Researcher: The target is a response regulatory domain-containing protein from Acuticoccus, possibly just one domain of it, and the binder is a nanobody.

Target sequence: MQTFMSEFAPRDRAPRILIVEDEMFIGLELSMIVEEAGFEPIGPVADLDGAHTLLSTERPDIAILDINLGPNVTSAPVAETLSALAVPFVYLSGYSANYVRDNMPPAPLLSKPVDPNAVLSEIRRALTRETDAGGSPQEA

Starting design: QVQLQESGGGLVQPGGSLRLSCAASGSIFRIKVAGWYRQPPGKQREWVATITSGGSAYYADSVKGRFAISRDNAKNTVYLQMNDLKPEDTAVYYCNAVINRRVSWGQGTQVTVSS

Here is the predicted structure of the unmutated complex.
């Protein structure tokens, strides 16, 4: 079977949104929210193994990270990898205090329960900041 | 072009130890985040450990307390010390690293744990 690929210049495509969330129904809810807004969900993945495996072969445009992925397990190493890749991300927290732990890279924080408008606003904000930061100056 | 090369694999008895190395070479680069992955026979590749640029280390549950990831920035090398090896640890071990905002992979080194 012969496959013909049209020689089109790559066009803008839906931004790809990685979702890292250990609760299945929340991950599905997030996937629906981003898909209905015209984004492409990747995942959801529920743990560090899934997240690292996906990031080893995929490059999302932005990620949504639950801070806690289980007992004594945070998304810190995923956040560090995203930072190293210069991929923006936002955290989700189920705690009323709504804080990012000292040893985690800084990023915007959203509370659960999920508010679709808040999620989409942060996604659009992060995608705009990524565009503005392209080719950024060297950090001191 | 960045290249990663694993070494240190081999055959070892259960309860034994091995130390894997992953050396980066090529164009000017700095390792930001590095990791080890493994592909057991007949299974998909799985994450083993990650070390950040700051030296923080993270592990899959199956290897916690037995494996230790470390790095030597002067040598552009990442290590995986594997202790108390079990038959279930038999796999091809791959390293990767984020360098210049891109992921680079090594070719893999075989580790076989067998009585």
């Amino acid at each position: 079977m012969q496959t013909f690929m049209s020689e089109f210049a790559p066009r803008d495509r839906a931004p790809r949104i990685l979702i890292v969330e250990d609760e299945m129904f929340i991950g599905l809810e997030l996937s629906m929210i981003v898909e209905e807004a015209g984004f492409e969900p990747i995942g959801p993945v529920a743990d560090l193994d899934g997240a690292h495996t996906l990031l080893s072969t995929e490059r999302p445009d932005i990620a949504i990270l639950d801070i806690n992925l289980g007992p004594n397990v945070t998304s810190a190493p995923v956040a560090e990898t995203l930072s190293a890749l210069a991929v923006p991300f936002v955290y989700l927290s189920g705690y009323s205090a709504n804080y990012v732990r000292d040893n985690m890279p800084p990023a915007p924080l959203l509370s659960k329960p999920v508010d679709p408008n808040a999620v989409l606003s942060e996604i659009r904000r992060a995608l705009t900041r990524e565009t503005d930061a392209g080719g950024s100056p060297q950090e001191a | 072009q960045v290249q990663l090369q694993e070494s240190g694999g081999g055959l070892v008895q259960p309860g034994g130890s091995l130390r894997l190395s992953c050396a980066a070479s090529g164009s000017i680069f700095r390792i930001k985040v590095a990791g080890w992955y493994r592909q057991p026979p007949g299974k998909q590749r799985e994450w083993v450990a990650t070390i950040t640029s700051g030296g923080s280390a993270y592990y899959a549950d199956s290897v916690k307390g037995r494996f230790a990831i470390s790095r030597d920035n002067a040598k552009n090398t990442v290590y995986l010390q594997m202790n108390d090896l079990k038959p279930e640890d038999t796999a091809v071990y791959y390293c990767n690293a984020v360098i210049n905002r891109r992921v680079s992979w090594g070719q893999g080194t075989q580790v076989t744990v067998s009585s």

How does the binder sit?

Modeller: All structures and binding effects here are computed, not measured, and may be mistaken. Numbering is sequential along each chain, not an antibody scheme. The binder covers a mostly helical surface. Its framework residues Tyr37, Arg45, Trp47 and Trp105 meet the target between Leu48 and Ser56, while its CDR loops lie against target Pro77, Glu80, Thr81 and Ala84 to Ala86.

Researcher: The first step is Thr52 to Tyr in the binder's CDR2, where threonine rests against target Glu80. Predicted gain, loss or wash?

Modeller: A wash. Tyrosine hydrogen-bonds to target His52, Thr81 and the Pro77 backbone, and packs against Pro77, Glu80 and Thr81. These added contacts bring no predicted benefit, so threonine stays.

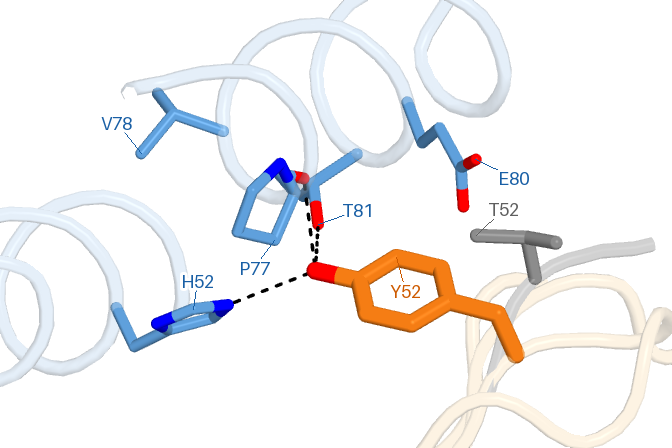
Binder Thr52 to Tyr, with the old side chain gray, the new one orange, and target His52, Pro77, Glu80 and Thr81 blue. In every panel, a dashed line is a polar contact in that particular model; the discussion ignores those that don't recur across predictions.

Researcher: CDR3 Arg102 only grazes target Leu85. How would you classify Arg102 to Asn?

Modeller: Neutral for predicted affinity. Asparagine brushes target Arg59 and Leu85, and binder Val33 loses touch with target Ala84. The position seems peripheral, and the edit is dropped.

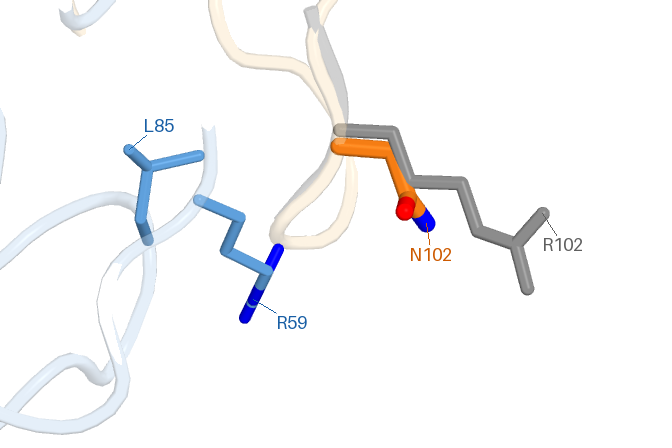
Binder Arg102 to Asn, with target Arg59 and Leu85.

Researcher: CDR3 Val98 packs against target Ala84 and Leu85. Which should bind more tightly, Val98 to Leu or the parent sequence?

Modeller: The parent sequence, by a wide predicted margin. The variant has no reliable placement on the target. Leucine is also hydrophobic but reaches farther, so the space may be too tight.

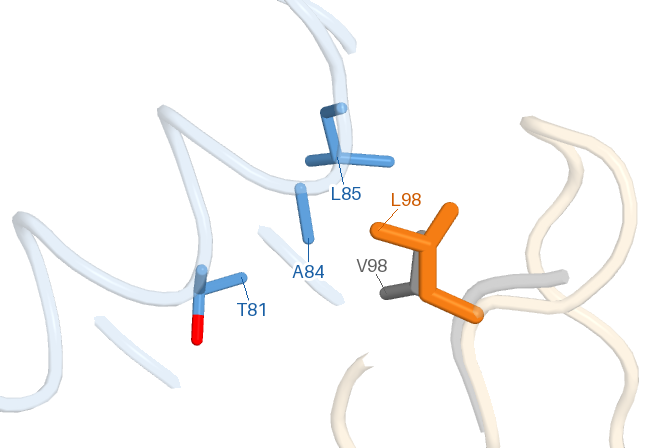
Binder Val98 to Leu, overlaid on the parent pose, with target Thr81, Ala84 and Leu85.

Researcher: CDR1 Lys32 lies against target Ala84. Is Lys32 to Gln a predicted gain, loss or wash?

Modeller: A wash. Glutamine makes the same contact, which suggests the positive charge matters little. Lysine stays.

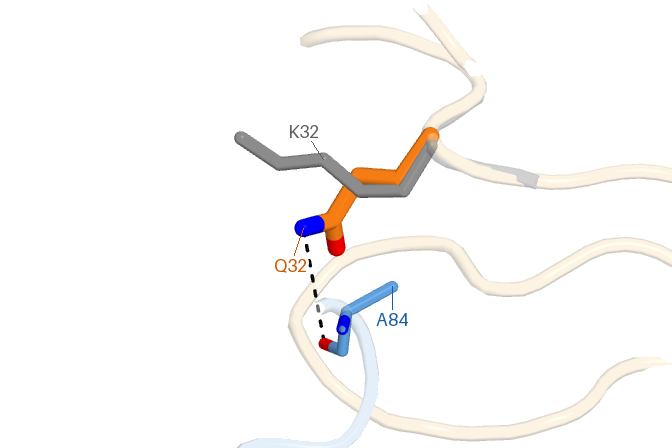
Binder Lys32 to Gln, with target Ala84.

Researcher: CDR3 Val103 makes only glancing contact with target Leu85. Classify Val103 to Leu.

Modeller: Affinity-enhancing, as predicted, and it becomes the parent sequence. Leucine packs against target Ser56, although binder Lys32 loses its Ala84 contact. The longer side chain probably spans a gap that valine leaves open.

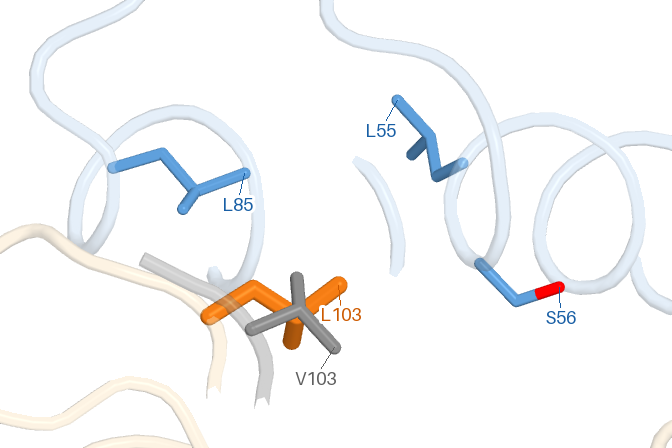
Binder Val103 to Leu, with target Leu55, Ser56 and Leu85.

Researcher: CDR3 Arg101 leans on target Ala86. Which is expected to bind more tightly, Arg101 to Ile or the parent sequence?

Modeller: The parent sequence. Isoleucine makes a backbone hydrogen bond to target Arg59 but no longer packs on Ala86. Arginine's long, flexible chain may suit this loop better than a short, branched one.

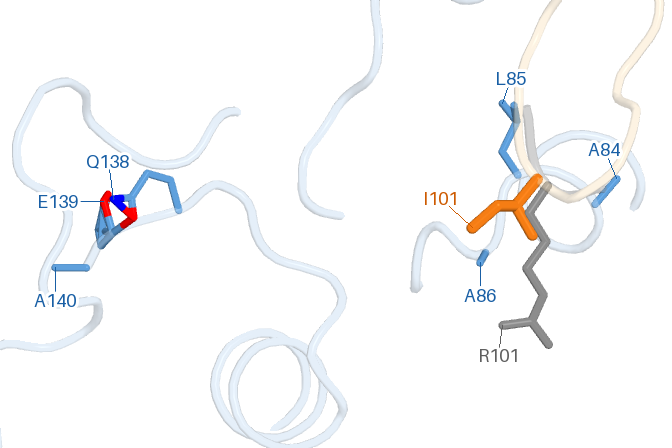
Binder Arg101 to Ile, with target Ala84, Leu85 and Ala86.

Researcher: CDR3 Asn96 just brushes target Ser56. Quick check on Asn96 to Arg: gain, loss or wash?

Modeller: A large predicted loss. Arginine presses against target His52 and the binder shifts, its Tyr37 moving from target Ser56 toward Asp49. A long, charged side chain may be hard to accommodate here, so asparagine stays.

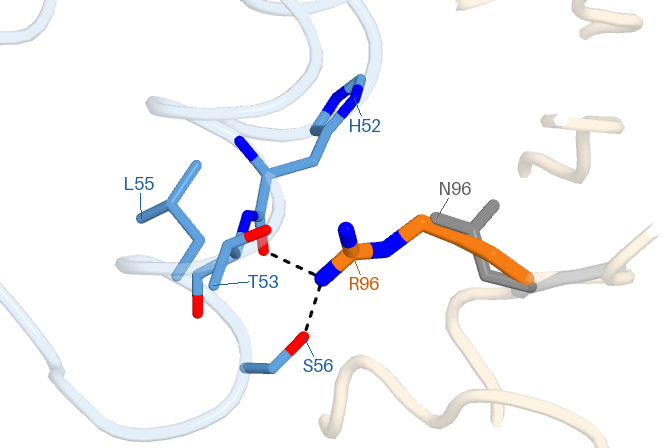
Binder Asn96 to Arg, with the old binder overlaid on the new pose, beside target His52, Thr53, Leu55 and Ser56.

Researcher: Binder Val98 still sits against target Ala84 and Leu85. How does Val98 to Phe classify?

Modeller: Strongly affinity-reducing in the prediction, with no dependable binding pose. As with leucine, excess bulk is the likely cause, and valine stays.

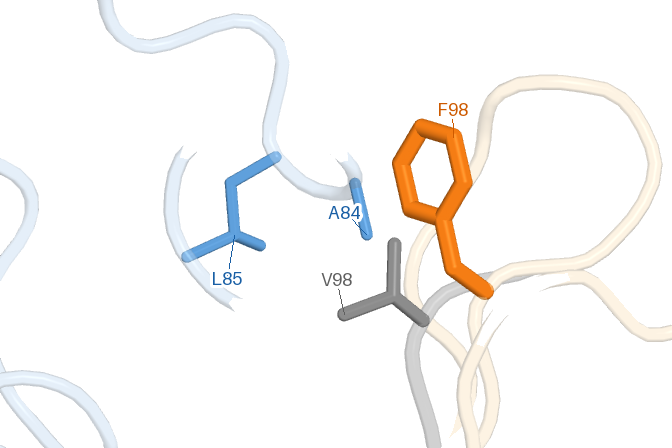
Binder Val98 to Phe, with target Ala84 and Leu85.

Researcher: CDR2 Tyr58 packs against target Pro77. Compare Tyr58 to Trp with the parent sequence.

Modeller: The parent sequence is predicted to bind far more tightly. Tryptophan touches target Ala76 as well as Pro77, so lost packing is not the explanation. Its larger ring system may fit awkwardly.

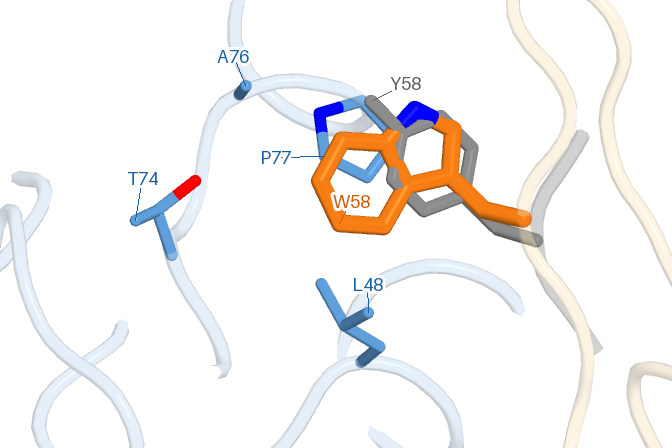
Binder Tyr58 to Trp, with target Leu48, Ala76 and Pro77.

Researcher: What about binder Arg102 to Gln, where arginine skims target Leu85? Gain, loss or wash?

Modeller: A predicted wash, so arginine stays. Glutamine skims Leu85 too. Together with the asparagine result, this suggests the charge is dispensable.

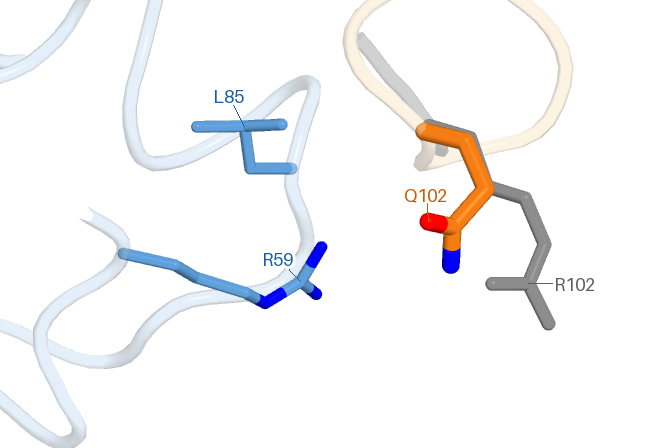
Binder Arg102 to Gln, with target Arg59 and Leu85.

Researcher: Now Val98 to Leu with binder Leu103 in place, and valine still against target Ala84 and Leu85. How does it classify?

Modeller: Strongly affinity-reducing by prediction, and not kept. Again no trustworthy pose emerges, so the edit at 103 does not appear to make room for leucine here.

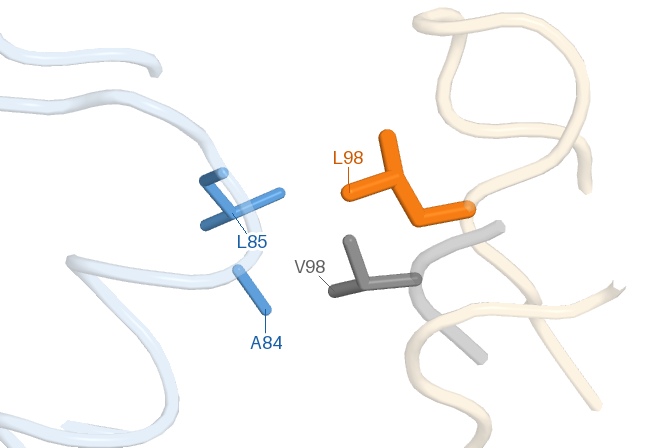
Binder Val98 to Leu, with target Ala84 and Leu85.

Researcher: Binder Tyr58 to Gly removes the ring that rests on target Pro77. Does the variant or the parent sequence bind more tightly?

Modeller: The parent sequence, by a large predicted margin. Glycine holds no lasting target contact, and binder Trp105 loses its hydrogen bond to the target Ser56 backbone. Covering Pro77 seems to matter, and glycine may also loosen the strand.

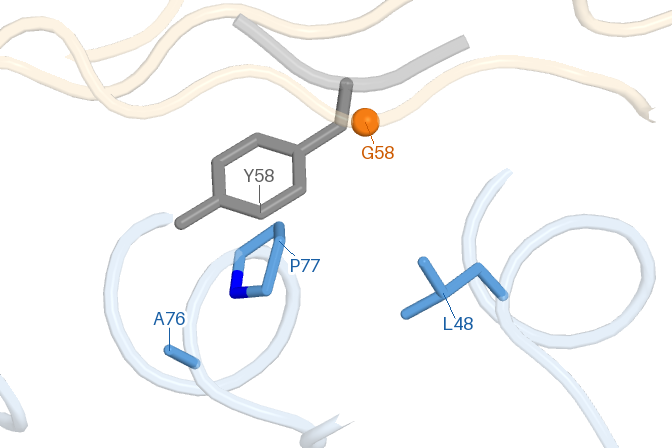
Binder Tyr58 to Gly, with target Leu48, Ala76 and Pro77.

Researcher: CDR1 Val33 nestles against target Glu80, Thr81 and Ala84. Is Val33 to Arg a gain, loss or wash?

Modeller: A large predicted loss, with no convincing placement on the target. Arginine could in principle pair with Glu80, but it probably cannot fit where valine does. Valine stays.

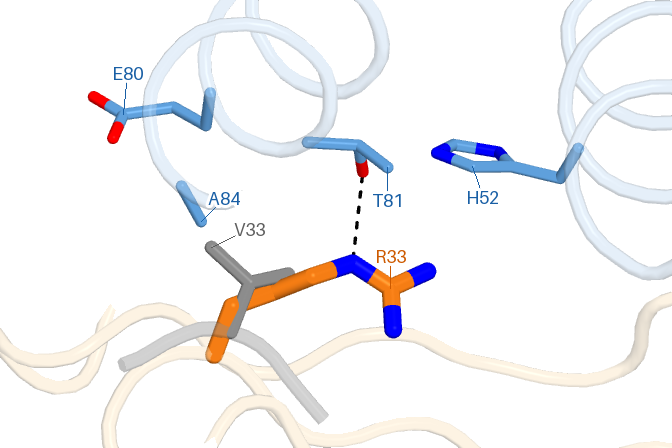
Binder Val33 to Arg, with target Glu80, Thr81 and Ala84.

Researcher: Classify binder Tyr58 to Thr, again replacing the ring on target Pro77.

Modeller: Predicted neutral, so tyrosine stays. Threonine still packs against Pro77. The position apparently needs no aromatic ring, just a side chain that covers the proline without tryptophan's bulk.

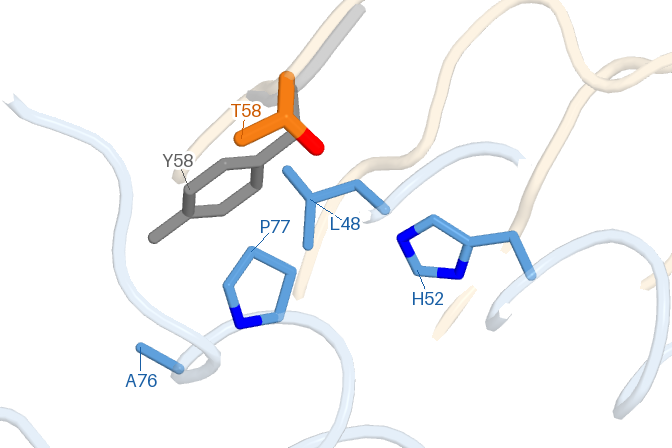
Binder Tyr58 to Thr, with target Leu48, Ala76 and Pro77.

Researcher: Binder Thr52 touches target Glu80. Which should bind more tightly, Thr52 to Ala or the parent sequence?

Modeller: The alanine variant is predicted to, and it becomes the parent sequence. Alanine keeps the Glu80 contact while the pose shifts. Binder Tyr37 leaves target Ser56, packs against Leu48 and Asp49, and hydrogen-bonds to the His52 side chain instead of its backbone. Binder Trp47 releases target Asp49. The small methyl group may let the binder settle better, though a similar shift accompanies Asn96 to Arg, so movement alone does not explain the gain.

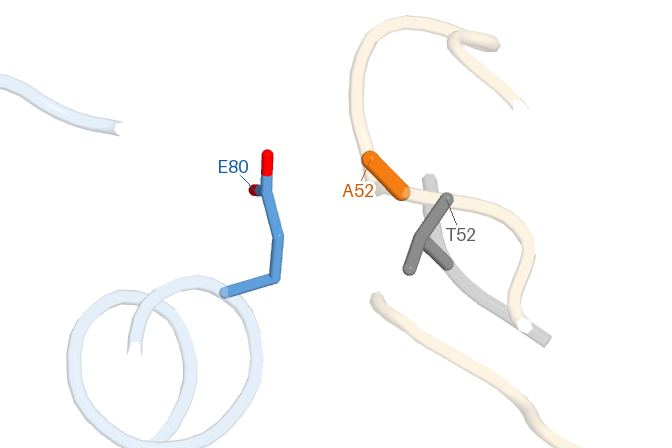
Binder Thr52 to Ala, with target Glu80.

Researcher: With binder Ala52 against target Glu80, is Ala52 to His a gain, loss or wash?

Modeller: A large predicted loss, so alanine stays. Histidine packs against target Pro77 and Glu80 and hydrogen-bonds to Glu80 and Thr81. But the pose shifts, separating binder Val33 from target Glu80 and Thr81, and binder Tyr37 from target Leu48. That lost packing may outweigh the new bonds. Size cannot be the whole reason, since tyrosine is tolerated in the starting design.

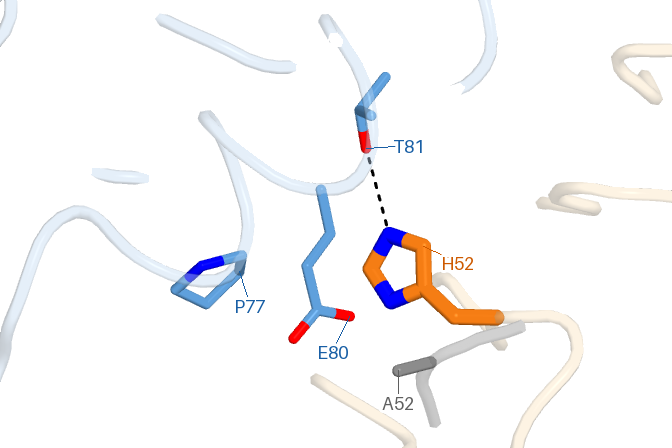
Binder Ala52 to His, with target Pro77, Glu80 and Thr81.

Researcher: Which design comes out best overall?

Modeller: The one carrying Val103 to Leu and Thr52 to Ala. It is predicted to bind far better than the starting design, with a confidently modelled interface.

Final design: QVQLQESGGGLVQPGGSLRLSCAASGSIFRIKVAGWYRQPPGKQREWVATIASGGSAYYADSVKGRFAISRDNAKNTVYLQMNDLKPEDTAVYYCNAVINRRLSWGQGTQVTVSS

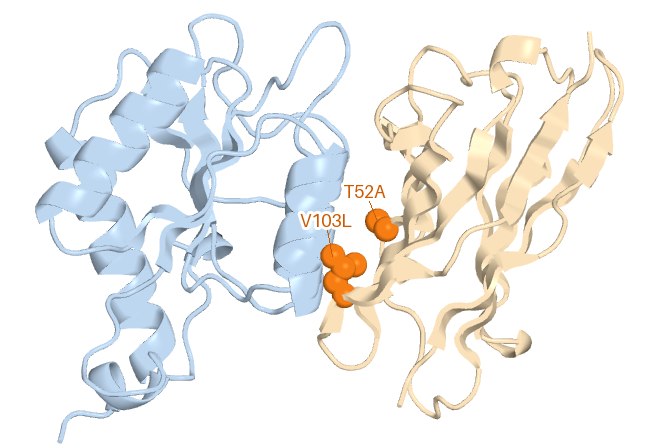
The whole final complex, with the target pale blue, the binder pale orange, and the side chains that differ from the start as orange spheres.

Researcher: So what does this target want from a binder?

Modeller: The predictions favor compact hydrophobic side chains along the target's Pro77 to Leu85 stretch: binder Val33 against Glu80, Thr81 and Ala84, Ala52 against Glu80, and Val98 against Ala84 and Leu85. Binder position 58 should cover target Pro77, with tyrosine or threonine.

On the neighboring helix, they favor binder Leu103, which reaches target His52, Leu55 and Ser56. The framework aromatics Tyr37, Trp47 and Trp105 cover the target from Leu48 to Thr53, binder Arg45 forms a salt bridge with target Asp49, and binder Asp61 hydrogen-bonds to target Asn72, though no edit tests these. Binder positions 32 and 102 accept the polar replacements tried.

The predictions argue against larger side chains at binder position 98, arginine at 33 or 96, histidine at 52, glycine or tryptophan at 58, and isoleucine at 101. Here a good fit appears to count for more than extra hydrogen bonds.